# Reading the interface of a minibinder for a Dyella choica DUF1311 protein

The target is a DUF1311 domain-containing protein from Dyella choica, or possibly one domain of it.

Target sequence: MFRKSSLVFSATLCIAAFTASAQESAQFSKCLDQAAGASGKMLECHKTEVGRWDPRLNAAYQTLLHRYKDKQRAQLQQEQRAWLKHHLSETHRLAAQPEDIGDAAFLQSESFELDDLITRTLALEKLVNQK

The site is mostly helical. It combines hydrophobic residues (L57, Y61, L84, L88, F106) with charged and polar ones (D54, N58, R81, H87, H92, E113) and includes a loop at Q97 and P98. The binder is a helical protein of 86 residues.

Starting binder sequence: SELERIEAELARLVKEILASTSPEALRRRIEELRRIIDRLVDESIETGQIFRPAYDGNHALALLESTFERHGPEEARRALRALVEQ

This is the structural model for those sequences.
């Protein structure tokens, strides 16, 4: 008699490595569906979704800003400044495209604004979650 | 806070643009818009309150620059007024 079980499996943790890509909310997707191609309504959908992500960016950046000291803090500030300047400049460039593309320029601008915001927010949140 | 003061300055500038009566004054106000955005970036980074100009502010700047260059100051003001009054 004797070793009871050789079958200790670690059921292994299925490591779902969390691989979140940049993702809009379900509310944003529903908003776009309800807009049914109406450009004014689609612009409002983007504005609302940006409003959901802005507080997340601010919280992540402030967490890192208070956590980091000296050189790390200065590097974080320099990187965030570069990101924000490009974010605003590219948003403006896309919105200022020739008038002959009409509302498409504003929609391209809002799509970039939202995607770039989500991407930066998730990158900072990843740093927040590292020890 | 300084961000609140900068936001108030932006709102006041939009009103001044809507009231402007000369192309030279309008060009000067567009330059001021650009400088205010730079100040907003600097303050946002320092305080950790990352703030972008309001959605209307970004579209107003883009709309003014494009319309003023192509169609003159009267069309630029009309376009800004329509955007602000939505």
């Amino acid at each position: 008699m004797f070793r009871k079980s050789s079958l200790v499996f670690s059921a292994t943790l299925c490591i779902a490595a969390f691989t979140a890509s940049a993702q809009e909310s379900a509310q944003f997707s529903k908003c776009l569906d309800q807009a049914a191609g109406a450009s004014g309504k689609m612009l409002e959908c983007h504005k609302t979704e940006v409003g959901r992500w802005d507080p997340r960016l601010n919280a992540a950046y402030q967490t890192l800003l208070h956590r980091y000291k000296d050189k790390q803090r200065a590097q974080l500030q320099q990187e965030q400044r570069a990101w924000l300047k490009h974010h605003l400049s590219e948003t403006h460039r896309l919105a200022a495209q020739p008038e002959d593309i009409g509302d498409a320029a504003f929609l391209q601008s809002e799509s970039f604004e939202l995607d770039d915001l989500i991407t930066r927010t998730l990158a900072l949140e990843k740093l927040v979650n590292q020890k | 806070s300084e961000l609140e003061r900068i936001e108030a300055e932006l709102a006041r500038l939009v009103k001044e643009i809507l009231a402007s009566t000369s192309p030279e004054a309008l060009r000067r106000r567009i330059e001021e818009l650009r400088r205010i955005i730079d100040r907003l970036v600097d303050e946002s980074i320092e305080t950790g309150q990352i703030f972008r100009p309001a959605y209307d502010g970004n579209h107003a700047l883009a709309l003014l620059e494009s319309t003023f260059e192509r169609h003159g100051p009267e069309e630029a003001r009309r376009a800004l007024r329509a955007l602000v009054e939505q």

This design is the first lead, and each mutant is built on whichever design leads at the time. Every structure and outcome here is a computed prediction, not a laboratory measurement.

## N58→Y

Problem: Should N58→Y, in the binder's third helix, be considered a downgrade from the current lead?

Solution: No, it is predicted to be essentially a lateral move, and the lead is unchanged. Asparagine only grazes target L88, whereas tyrosine packs against it. The binder shifts, bringing its Y55 onto L88 too, but its R52 loses a hydrogen bond to target H87. The gains and the loss may cancel.

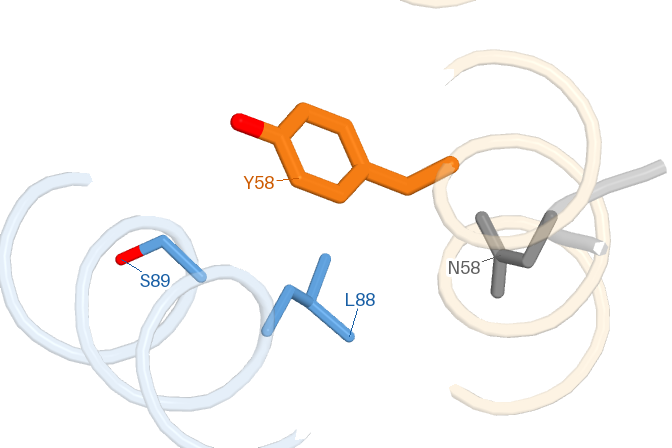
N58→Y near target L88 and S89, with the old binder overlaid on the new pose, the old side chain gray, the new one orange and target residues blue. Each close-up shows one of several predicted models, with close polar atoms joined by dashes; the text counts only contacts that most of the models share.

## R52→Q

Problem: Is binding diminished by R52→Q, early in the third helix?

Solution: No, predicted binding is enhanced, and this mutant becomes the current lead. Arginine packs on target V50, H87 and E113, forms a salt bridge with D54 and hydrogen-bonds to H87. Glutamine merely brushes D54.

The binder also repositions. Its Y55 packs on target L88, its N58 hydrogen-bonds to the L88 backbone and its S66 meets target A96, while its I50 loses packing on target L57 and L84. The long arginine, despite its contacts, may have been holding the helix in a less favorable position.

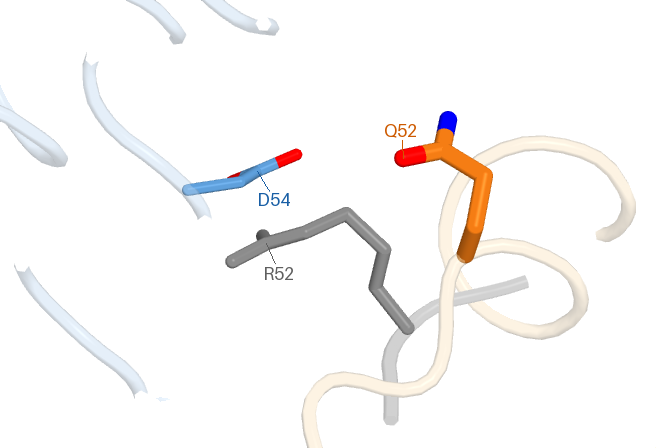
R52→Q near target D54, with the old binder overlaid on the new pose.

## H59→Y

Problem: How is binding affected by H59→Y in the third helix?

Solution: It isn't, really, according to the prediction, so histidine stays. Histidine makes only glancing contact with target F106, while the larger tyrosine ring packs on both F106 and A95. The added packing brings no evident benefit.

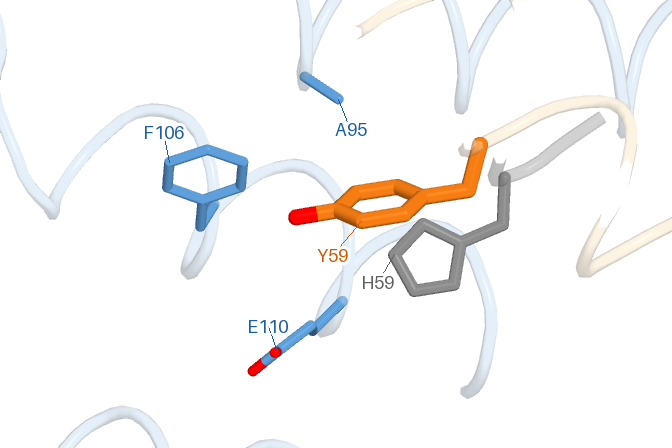
H59→Y with target A95, F106 and E110.

## Y55→R

Problem: Is the Y55→R mutant, altered in the third helix, a step down from the current lead?

Solution: No, it is a predicted upgrade and takes over as the lead. Tyrosine packs on target D54 and L88. Arginine forms salt bridges with target D54 and E113, hydrogen-bonds to H87 and packs on V50 and E113. Binder H59 also gains a hydrogen bond to E113, though binder V41 loses its packing on target K85.

A long, positive side chain plausibly suits the two acidic groups better than a neutral ring does. Arginine now reaches much the same patch that R52 once did, from about a turn further along the helix.

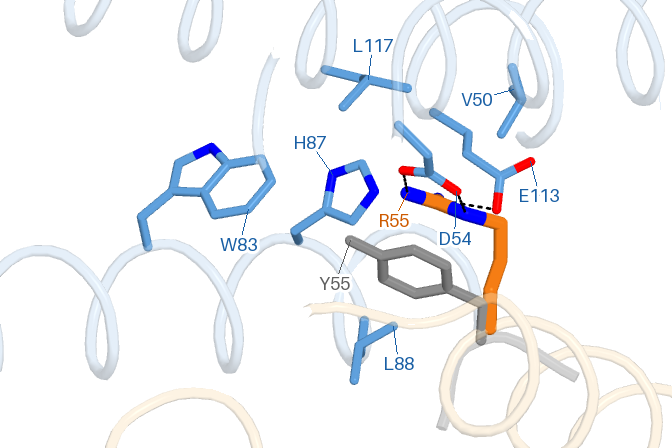
Y55→R among target V50, D54, H87, L88 and E113.

## E46→H

Problem: Does E46→H, in the second helix, weaken binding?

Solution: No, modelled binding is undiminished but no better, and the lead keeps glutamate. Both side chains only skim target L65 and Q77, so the negative charge seems to matter little at this edge of the interface.

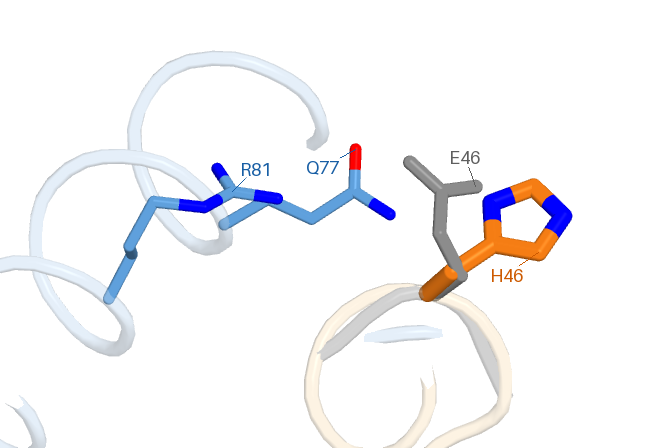
E46→H near target Q77 and R81.

## E65→R

Problem: How does E65→R, in the third helix, affect binding?

Solution: Negatively, in the prediction, so the mutation is dropped. Glutamate hydrogen-bonds to target H92, whereas arginine hardly reaches it. A carboxylate can accept a hydrogen bond from a histidine ring, and arginine's positively charged donor group cannot take over that role. Losing the bond is the likely cost.

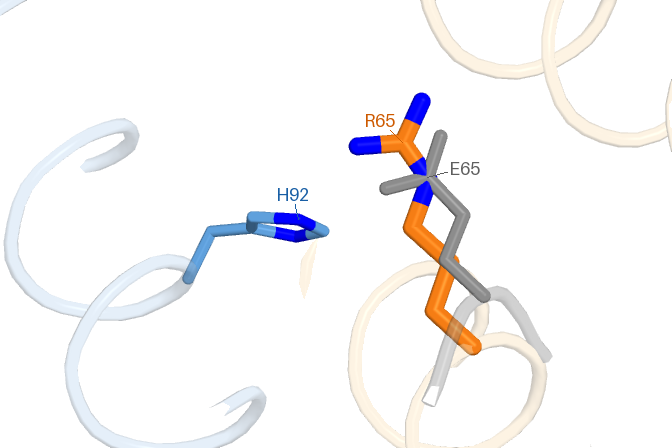
E65→R beside target H92.

## I50→S

Problem: Should I50→S, in the loop between the second and third helices, count as a downgrade?

Solution: No, it is a computed upgrade and becomes the current lead. In the preceding lead, isoleucine packs on target L57 and makes a backbone hydrogen bond to target N58. Serine only lightly touches target D54 and N58.

The gains appear elsewhere, as binder F51 now packs on target Y61 and Q80. Binder R55 exchanges its hydrogen bond to target H87 for packing on that residue and loses its packing on target V50. Replacing the bulky hydrophobic side chain probably lets the neighboring phenylalanine settle against the target.

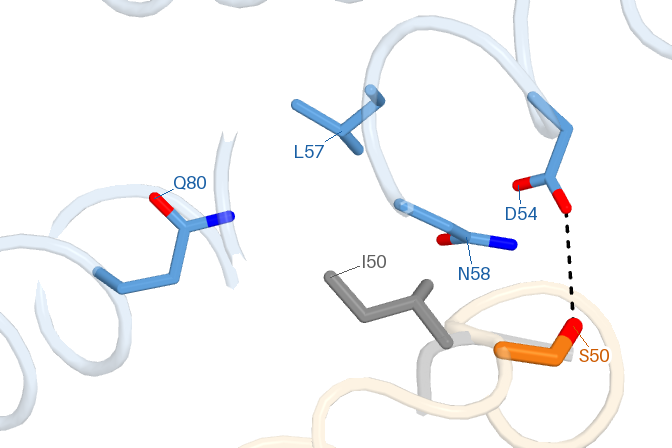
I50→S with target D54, L57, N58 and Q80.

## D42→E

Problem: Is binding reduced in the D42→E mutant, altered in the second helix?

Solution: No, it is expected to hold about level, and aspartate is retained. Both acids form a salt bridge with target R81, and the longer glutamate also packs against it. The charge pairing appears to tolerate either length.

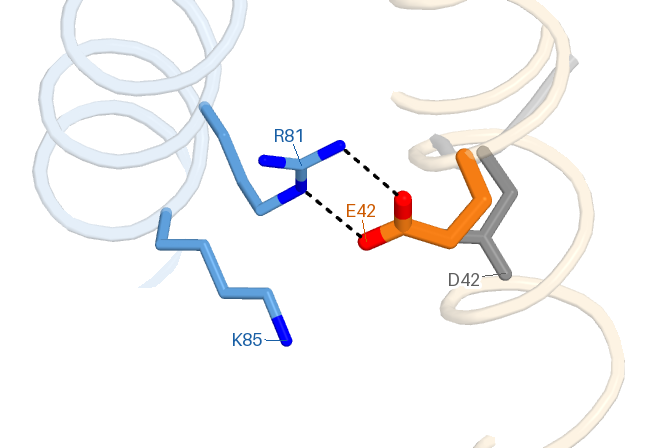
D42→E near target R81 and K85.

## T47→S

Problem: What does T47→S, at the end of the second helix, do to binding?

Solution: Very little, by prediction, so threonine remains. Both residues make a backbone hydrogen bond with target Q62, an interaction that evidently does not need threonine's methyl group.

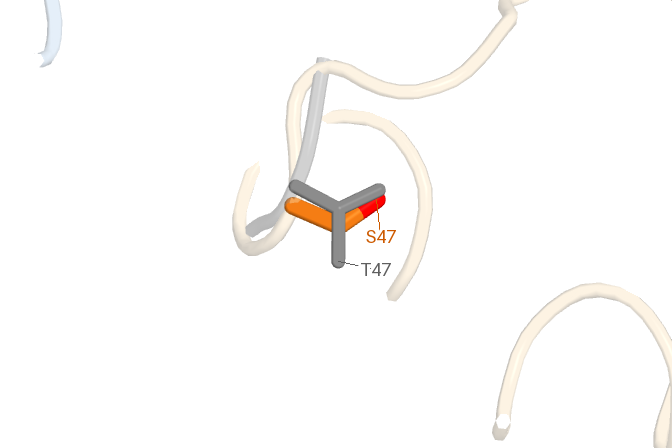
T47→S, with no target residue close enough to be drawn.

## R70→H

Problem: Does R70→H, late in the third helix, fall below the current lead?

Solution: No, the prediction makes it a sideways move, and it is not adopted. Arginine hydrogen-bonds to the backbone of target Q97 and packs on P98. The shorter histidine keeps only the packing, which suggests that this hydrogen bond contributes little.

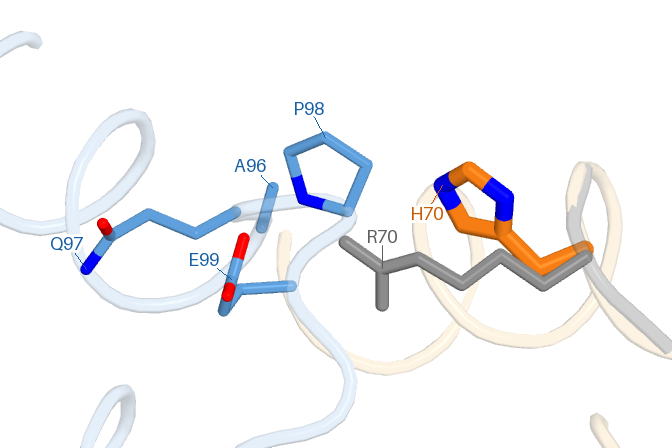
R70→H beside target A96, Q97, P98 and E99.

## I45→V

Problem: Is binding diminished by I45→V in the second helix?

Solution: No, predicted binding is about the same, and the lead keeps isoleucine. Valine preserves the backbone hydrogen bond with target Y61 and the packing on Q77, Q80 and R81. Either branched hydrophobic residue seems large enough to lie against the nonpolar stems of these side chains.

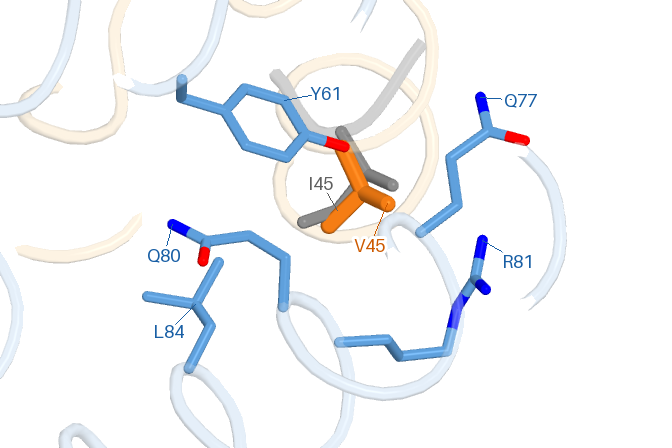
I45→V among target Y61, Q77, Q80, R81 and L84.

## N58→Y in the I50→S + R52→Q + Y55→R background

Problem: How is binding affected when N58→Y is made in the third helix of the current lead?

Solution: Negatively, the model predicts, so asparagine stays. By now binder N58 both packs on target L88 and hydrogen-bonds to its backbone. Tyrosine packs on target L88, S89 and H92 but gives up that bond. Binder R55 also loses its packing on target H87 and E113, and binder H59 loses its hydrogen bond to E113.

The ring may crowd the helix away from these partners. The same mutation is neutral in the starting design, where asparagine has no such hydrogen bond to lose, so the cost of a mutation can depend on its background.

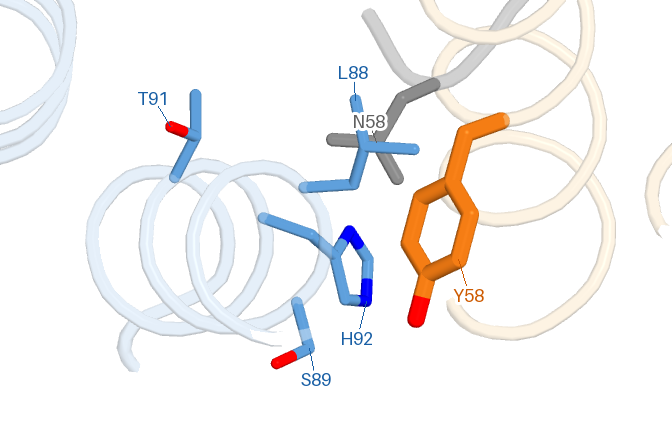
N58→Y with target L88, S89, T91 and H92.

## S50→D

Problem: Would S50→D, in the loop before the third helix, be a downgrade?

Solution: No, it is modelled as an even trade, and serine is kept. Serine just grazes target D54 and N58. Aspartate hydrogen-bonds to target N58, and binder F51 adds a backbone hydrogen bond to the same residue. These bonds bring no clear gain, which fits the idea that a short polar residue here helps mainly by leaving room.

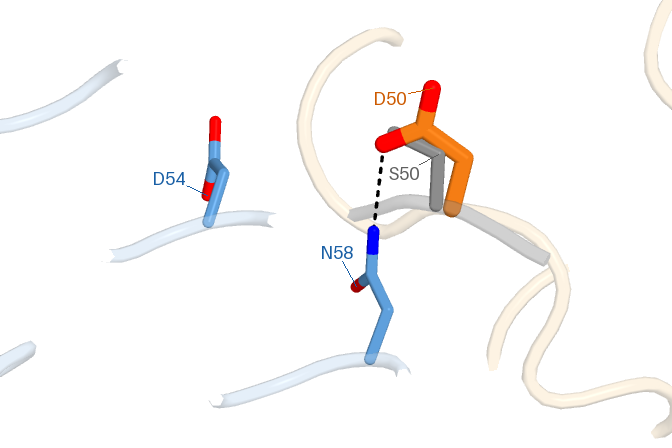
S50→D near target D54 and N58.

## D38→S

Problem: Does binding suffer with D38→S in the second helix?

Solution: No, computed binding is essentially unchanged, and the mutation is not carried forward. Neither residue makes lasting contact with the target, so removing the charge disturbs no steady pairing.

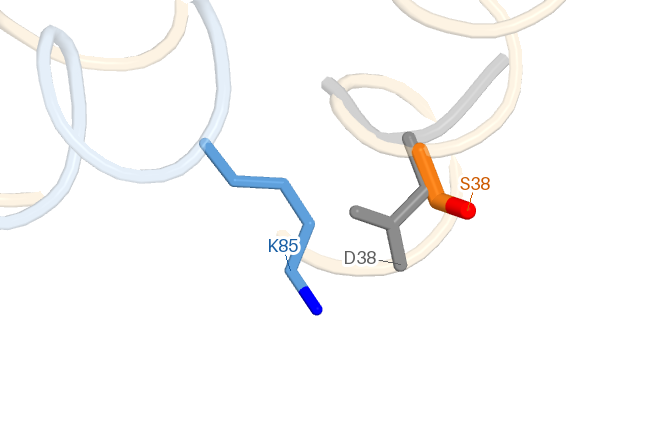
D38→S near target K85.

## L13→E

Problem: How does binding respond to L13→E in the first helix?

Solution: Hardly at all, in the prediction, so leucine stays. Neither side chain engages the target consistently. The result says little about how well the binder's own fold would tolerate a charge here.

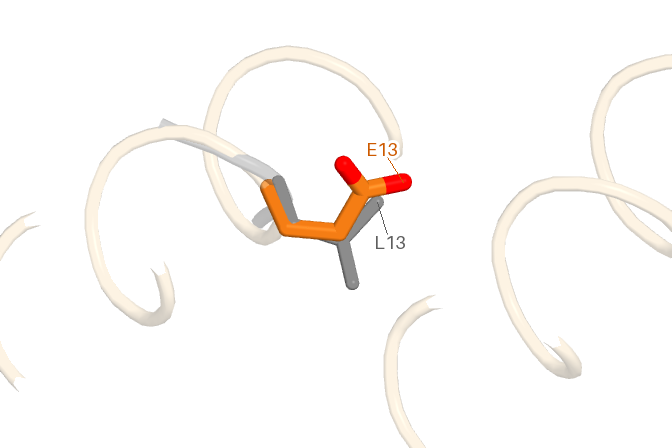
L13→E, with no target residue near enough to be drawn.

## E46→Q

Problem: Should E46→Q, in the second helix, be considered a downgrade from the current lead?

Solution: No, it is predicted to be a lateral move, and the lead stands. Like glutamate and histidine, glutamine only brushes target L65 and Q77. This peripheral position seems indifferent among them.

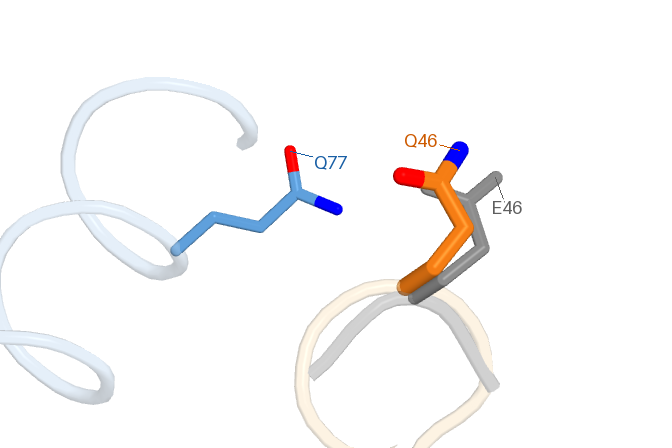
E46→Q near target Q77.

## What this target wants from a binder

The best design carries I50→S + R52→Q + Y55→R. It is predicted to be far better than the start, and its interface is modelled with confidence.

Final binder sequence: SELERIEAELARLVKEILASTSPEALRRRIEELRRIIDRLVDESIETGQSFQPARDGNHALALLESTFERHGPEEARRALRALVEQ

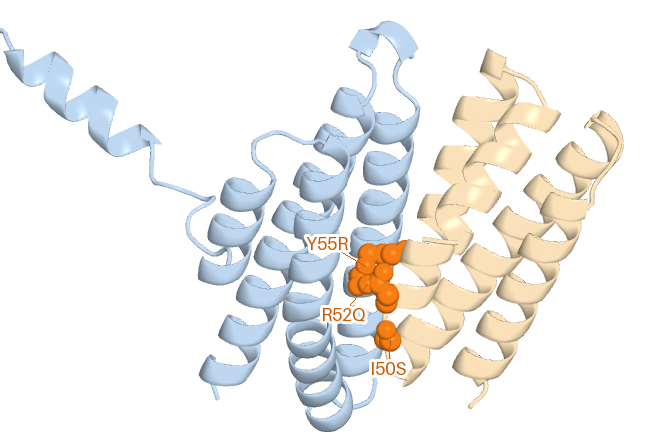
The final complex, with the target pale blue, the binder pale orange and the side chains that differ from the start shown as orange spheres.

In the binder's third helix, the predictions favor arginine at 55, near target D54 and E113, with glutamine rather than arginine at 52. They favor asparagine at 58, bonding to the backbone of target L88, and glutamate at 65, bonding to target H92. Binder H59 adds a hydrogen bond to target E113. Further along, binder L61 and A62 pack on target H92, L63 on F106 and S66 on A96, while binder R70 and H71 meet the target's Q97–E99 stretch.

In the preceding loop, the predictions favor a short polar residue at 50, either serine or aspartate. This appears to let binder F51, itself never varied, rest on target L57, Y61, Q80 and L84. In the second helix, either acid at 42 pairs with target R81, and isoleucine or valine serves at 45. Positions 13, 38, 46, 47, 59 and 70 tolerate the substitutions tried without benefiting.

The predictions disfavor isoleucine at 50, arginine at 52 or 65, tyrosine at 55 and, once the helix has settled, tyrosine at 58. Extra contacts at a mutated residue are a poor guide on their own, because the modelled fit also depends on what its neighbors gain or lose.